# Mutating a minibinder against a Chloroflexota protein

Our target was the pyridoxamine 5'-phosphate oxidase N-terminal domain-containing protein from Chloroflexota.

Target sequence: MPGLSNHQIELLKEPHIAQFVTLMDDGSPQISPVWIDTDGINVLVNSALGRLKTNNIERDSRVAVGVYDPANAYSRVVNITGTVTRITQDGADEHINFLAKKYLNTEEYEGRNIQDTRVIIVIKPDRITGI

Starting minibinder: MTAEELAEEIDRAARVFERLEEIDRAKGRGFAEEFRRGAERLRRLARAVRDTGDAERYAAEYAELREQVPD

The predicted pose of the binder on its target:
């Protein structure tokens, strides 16, 4: 069973843009930029219900995530093939504000809409590659 | 969703790119124009929604653009 190394956990906690891959209805890949986090075991992504990426994972839980440190792009990279094991509203509002502080240095996420239902997408790593 | 509600949502999404532009400009990384263009595209879409009053017409375009705004 693959596990995140300490270096990979550090990379996921740093404010680097990740690329998140989900599967369309016809099986083709969809890719979008996301902010990334980890609880040390799983990869965490925050989004809202009704987005293309959230609709895709509700239908097909297979995903991929890639992130690298742009200052060390050849040596600080992690690529994960994973499975979404949970999509939860619990703590999601606080989590998007935490991510906004991490990435934008703002106390609240300014891109949030009143009608958004925020969710944390919990991704179990199935295969981990990179350095 | 009303046209005004959609336009406000698009404007909030544009603010994410505007914040990223500010950050990039402060660090001198040379990519601020890309963020500014993204924000301007969203702001033009919000104006179009308000001018026409037709949220349904623009909902699919916005959904596609929203995927490119990080959160």
């Amino acid at each position: 069973m693959p596990g995140l190394s300490n270096h990979q956990i550090e990379l996921l906690k740093e404010p680097h843009i990740a690329q998140f891959v989900t599967l369309m209805d016809d099986g083709s890949p969809q890719i979008s930029p996301v902010w990334i986090d980890t609880d040390g075991i799983n990869v965490l992504v925050n989004s809202a219900l009704g987005r293309l990426k959230t609709n895709n994972i509700e239908r097909d839980s297979r995903v991929a995530v890639g992130v690298y440190d742009p200052a060390n792009a050849y040596s600080r990279v992690v690529n994960i093939t994973g499975t979404v094991t949970r999509i939860t509203q619990d703590g999601a509002d606080e989590h998007i504000n935490f991510l906004a502080k991490k990435y934008l240095n703002t106390e609240e996420y300014e891109g949030r809409n009143i009608q958004d239902t925020r969710v944390i997408i919990v991704i179990k790593p199935d295969r981990i590659t990179g350095i | 969703m009303t046209a005004e509600e959609l336009a406000e949502e698009i404007d909030r999404a544009a603010r994410v790119f505007e914040r990223l532009e500010e950050i990039d400009r402060a660090k001198g990384r040379g990519f601020a124009e890309e963020f500014r263009r993204g924000a301007e595209r969203l702001r033009r879409l919000a104006r179009a929604v308000r001018d026409t009053g037709d949220a349904e017409r623009y909902a699919a375009e916005y959904a596609e653009l929203r995927e490119q705004v990080p959160d």

Every structure and every effect on binding here was predicted by computer, not measured.

## 1. E8D

With the mutation E8D, the binder was predicted to hold the target about as strongly as the starting design, our first reference. Neither glutamate nor the shorter aspartate made a lasting target contact from this position on helix 1, so there was probably little to lose. We kept E8.

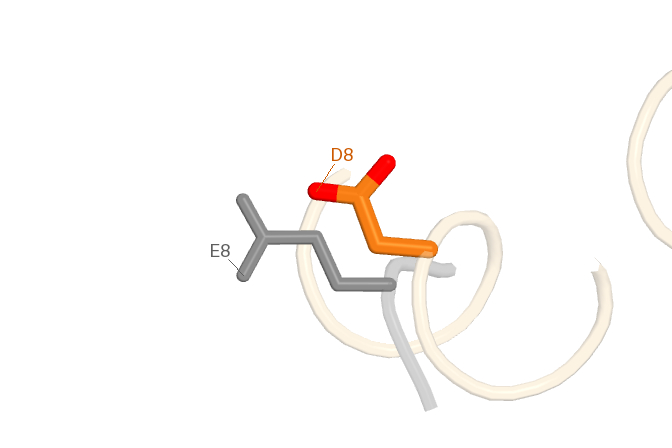
E8D, with no target residue near enough to draw; close-ups show old side chains in gray, new ones in orange and target residues in blue. Dashes in these pictures mark polar contacts in a single prediction; the discussion ignores those that don't recur across predictions.

## 2. V16M

When V16M went in, the reference remained the better predicted binder. Like valine, methionine rested against target Y109 from helix 1, but the binder shifted. Its P70 picked up target P33 and V34, and its D71 gained a hydrogen bond to Y109. Meanwhile, both lost their backbone hydrogen bonds to the target, and binder E9 left target N113. The longer side chain may have fitted only by displacing its partners.

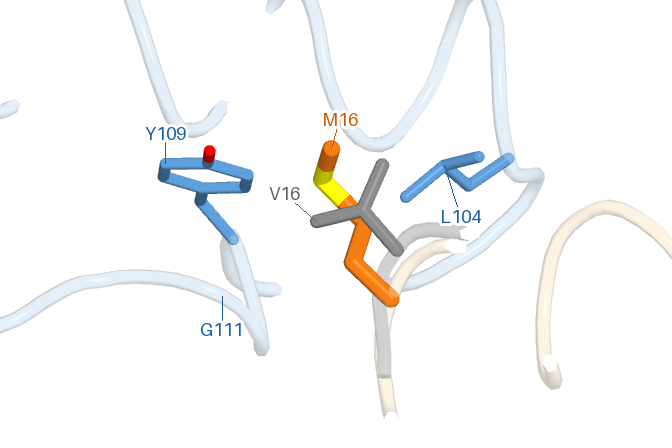
V16M beside target L104, Y109 and G111.

## 3. E5L

The expected effect of E5L on affinity was essentially nil. Glutamate only grazed target Q115 from helix 1, and leucine did the same, apparently finding no hydrophobic surface to settle into. The reference stood.

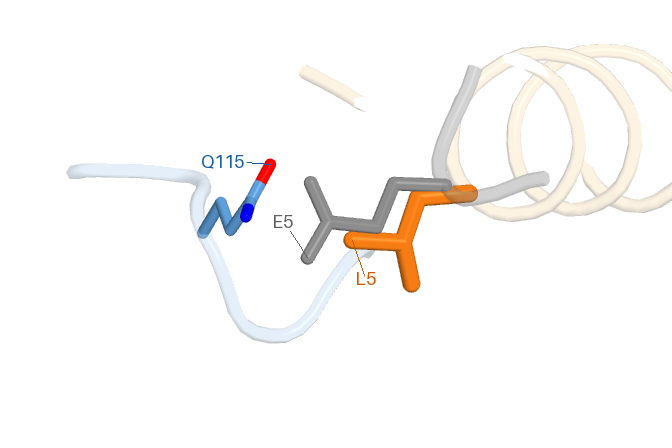
E5L near target Q115.

## 4. R15M

The modelled complex with the R15M variant was about as tight as the reference. On helix 1, arginine had merely brushed target E110, without forming a salt bridge. Methionine lay more closely against that residue, but a nonpolar side chain presumably gained little beside an acid. We kept R15.

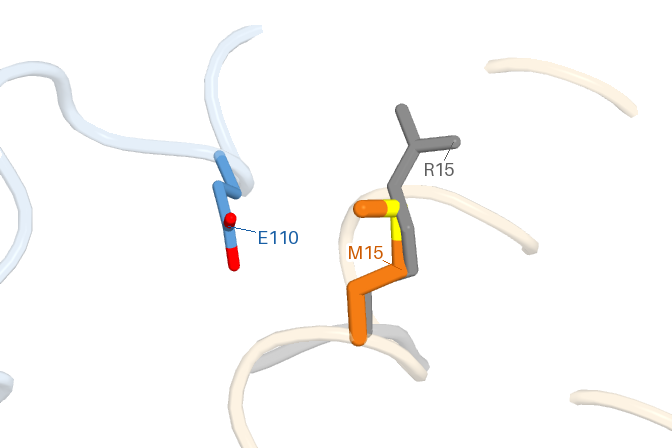
R15M next to target E110.

## 5. E9Y

What did E9Y do? It left predicted affinity about the same. This helix 1 glutamate leaned on target N113, close to the negative charge of target D116. Tyrosine preserved the contact and removed the like-charge pairing, yet that brought no clear benefit, and E9 stayed.

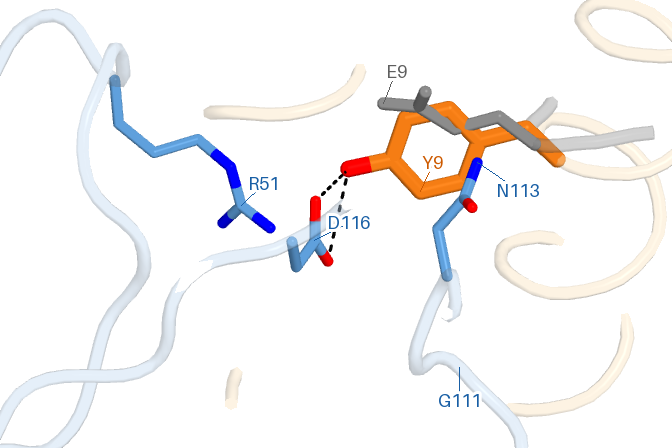
E9Y among target R51, G111, N113 and D116.

## 6. Q68I

Given Q68I, the binder was expected to bind less strongly. The glutamine, on helix 3, only skimmed target I31 and P33. The variant could not be placed reliably on the target, so we had no new contacts to explain the loss, and the reference stayed.

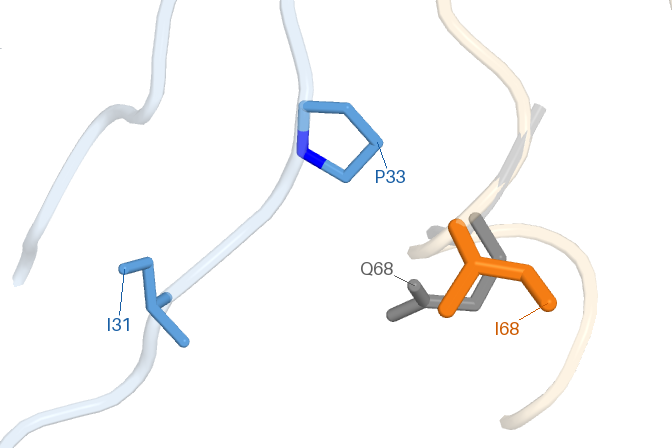
Q68I near target I31 and P33.

## 7. P70K

With P70K in place, the reference was again predicted to be the better binder. In the binder's terminal loop, proline nestled against target I17 and W35, while its backbone hydrogen-bonded to target Y109. The lysine variant had no dependable binding arrangement. A flexible, charged side chain was plausibly a poor substitute for a rigid ring on this hydrophobic patch.

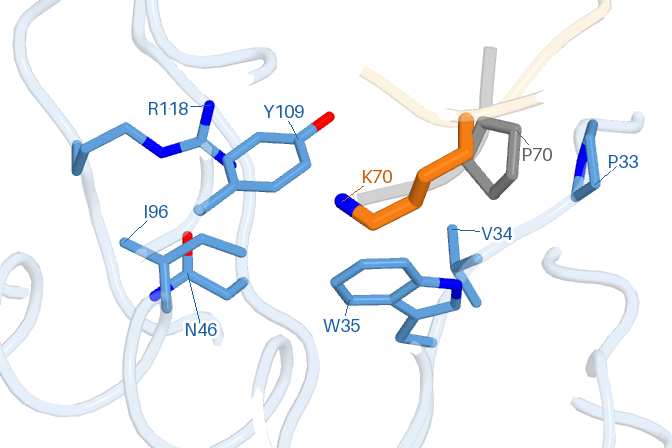
P70K with surrounding target residues, including P33, V34, W35 and Y109.

## 8. Q68G

The computed effect of Q68G on affinity was detrimental. Glycine retained a faint touch on target P33 and lost the one on I31, hardly enough to explain the result. Both glycine and isoleucine favor helices less than glutamine does, so Q68, which we kept, may have supported the end of helix 3.

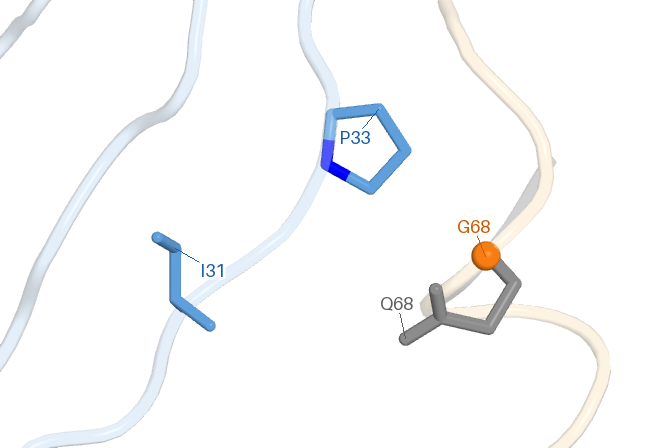
Q68G beside target I31 and P33.

## 9. E67G

The E67G complex was predicted to be less tight than the reference. From helix 3, glutamate made a salt bridge with target K53, hydrogen-bonded to target Q30 and the L52 backbone, and rested against L52. Glycine had no side chain to do those jobs, which likely mattered, although the variant's position on the target was uncertain. E67 stayed.

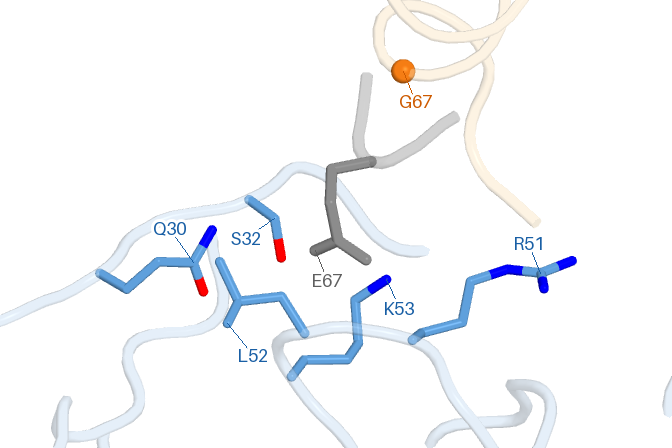
E67G facing target Q30, S32, R51, L52 and K53.

## 10. E5D

Here's what E5D did: it kept predicted affinity roughly unchanged. The shorter acid gave up glutamate's glancing contact with target Q115. Together with the leucine variant, that suggested binder position 5 contributed little, and we left it alone.

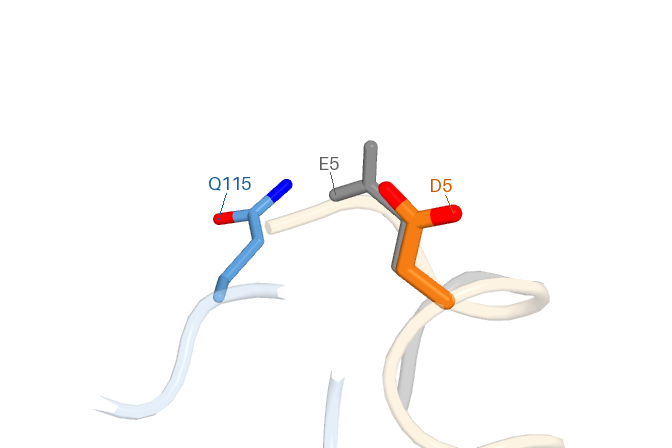
E5D with target Q115.

## 11. E9N

Once mutated by E9N, the binder was predicted to bind far more strongly. Asparagine still leaned on target N113, and it added hydrogen bonds to target Q115 and the I114 backbone. Other binder residues joined in: E8 and R12 settled against I114, and Y62 hydrogen-bonded to N113.

Recall that tyrosine had also removed the charge near target D116, without benefit. The likely difference was asparagine's short, neutral amide, well suited to bonding with this target loop. The variant became our reference.

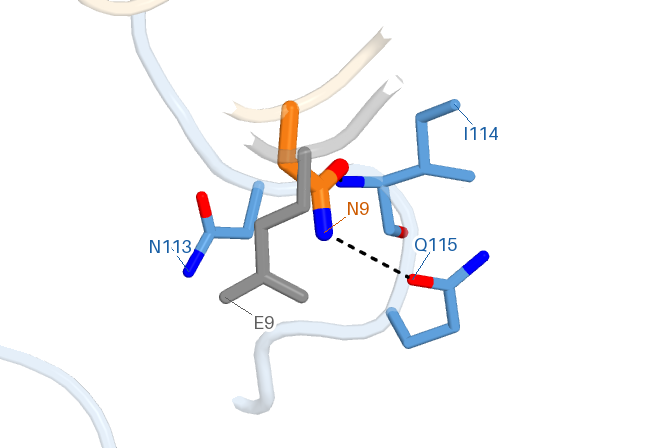
E9N alongside target N113, I114 and Q115.

## 12. E67W

When E67W went in, the new reference was by far the better predicted binder. Tryptophan just brushed target P33, giving up glutamate's salt bridge and hydrogen bonds around target Q30, L52 and K53. Binder D71 took over a salt bridge to K53, but binder R12, V16 and Y62 lost their packing against target G111, Y109 and N113, respectively. With both tiny and bulky replacements faring worse, this site seemed to need glutamate's polar chemistry.

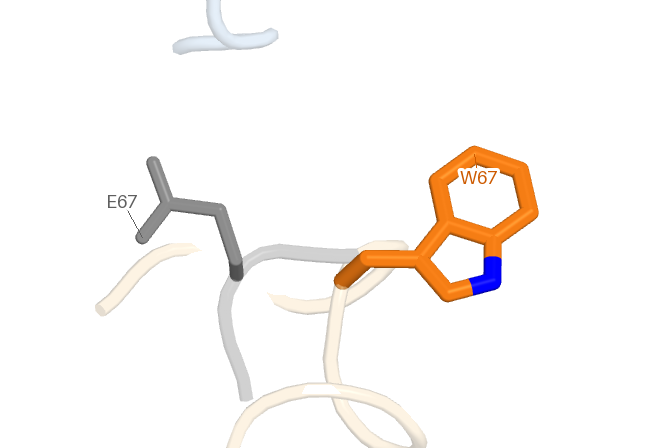
E67W, with the old binder overlaid on the new pose and no target residue near enough to draw.

## 13. E8L

For E8L, no real effect on affinity was expected. Binder E8 now lay against target I114, and leucine did likewise, while binder R12 gained a hydrogen bond to the target's R112 backbone. Perhaps glutamate's carbon chain already supplied enough nonpolar contact. The reference was unchanged.

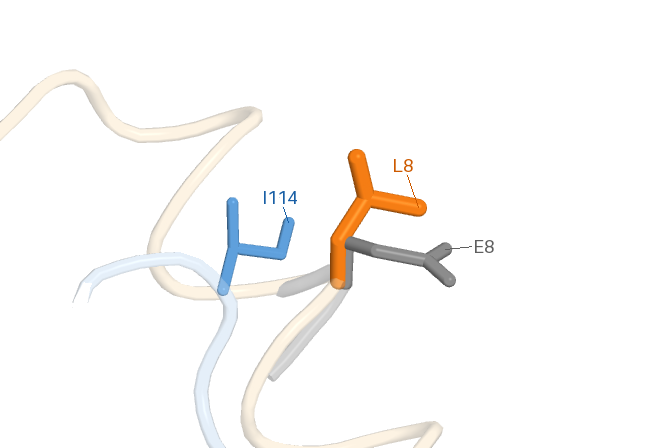
E8L against target I114.

## 14. V69Y

The modelled V69Y complex bound less tightly than the reference. In the terminal loop, valine had lightly touched target Y109, and tyrosine touched target P33 just as lightly. Despite some new contacts, binder V16 left Y109, binder E67 lost hydrogen bonds to target Q30 and the K53 backbone, and binder D71 approached the like-charged target D116. The larger ring seemed to unsettle the interface indirectly, and we kept valine.

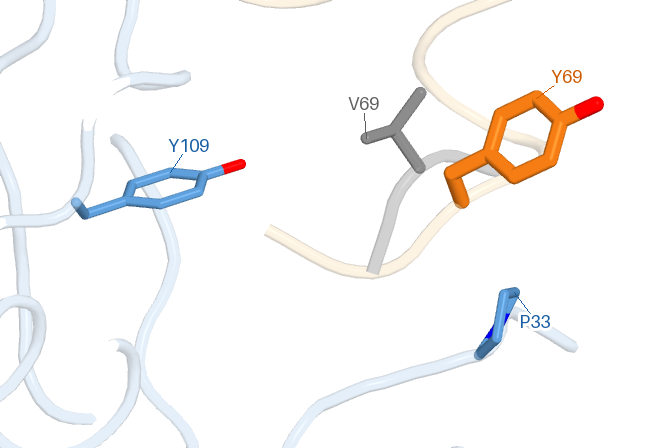
V69Y near target P33 and Y109.

## 15. D71A

And what did D71A do? It raised predicted affinity. The terminal aspartate had made salt bridges with target R51 and R118, a backbone hydrogen bond with target W35, and contact with target Y109. Alanine gave up those bonds, tucked against W35 and Y109, and hydrogen-bonded to R118 through its own backbone.

Binder P70 also traded target P33 for V34, while binder N9 and E67 lost hydrogen bonds to target Q115 and the K53 backbone, respectively. A small nonpolar group beside aromatic rings apparently outweighed these losses, perhaps because charged groups must shed water to pair up. This variant became the reference.

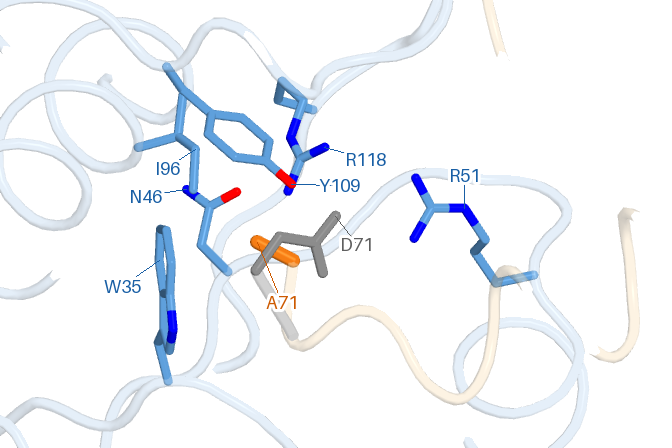
D71A with nearby target residues, including W35, R51, Y109 and R118.

## 16. I23V

With I23V added, the binder was expected to bind about as strongly as before. Both side chains reached target L104 from helix 1, so the smaller valine seemed sufficient for that hydrophobic contact. Nearby, binder R19 exchanged its hydrogen bond to the L104 backbone for a salt bridge with target E110. We kept I23.

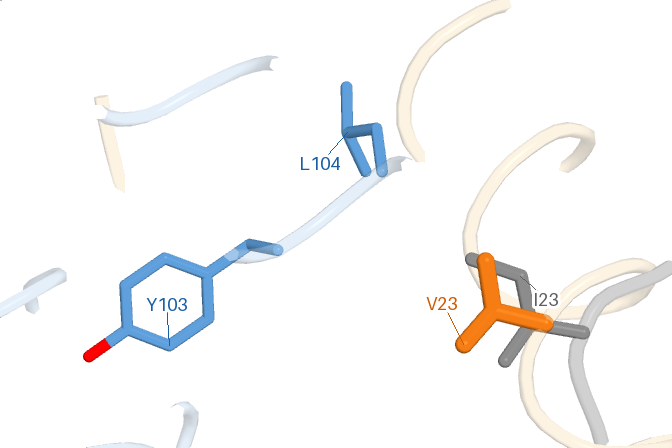
I23V beside target Y103 and L104.

## What the predictions favored

The best design carried E9N and D71A, and its predicted binding was far better than that of the starting design.

Final sequence: MTAEELAENIDRAARVFERLEEIDRAKGRGFAEEFRRGAERLRRLARAVRDTGDAERYAAEYAELREQVPA

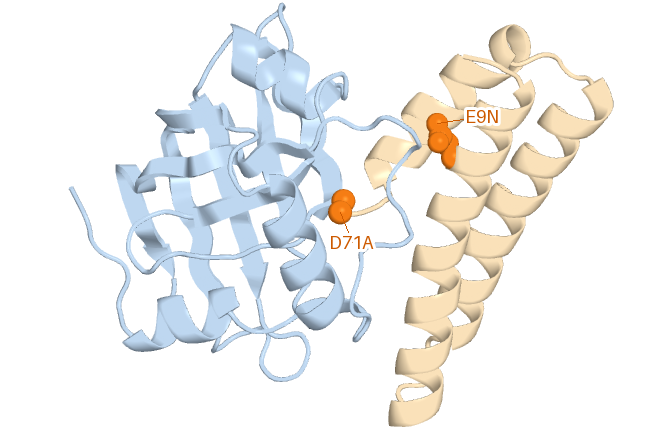
The whole final complex, with the target pale blue, the binder pale orange and the E9N and D71A side chains as orange spheres.

So what did this target want? On helix 1, the predictions favored a short, neutral amide at binder position 9, facing target N113 and I114. Hydrophobic binder residues V16, L20 and I23 covered the target's L104 and Y109 patch, although L20 was never varied. Binder positions 5, 8 and 15 tolerated the mutations tried.

Toward the binder's other end, they favored glutamate at 67 for target Q30, L52 and K53, proline at 70 for target I17, V34 and W35, and a small nonpolar residue at 71 beside target W35 and Y109. They argued against replacing binder E67, Q68 or P70, against bulkier side chains at 16 and 69, and against keeping the acid at 71 merely for its salt bridges.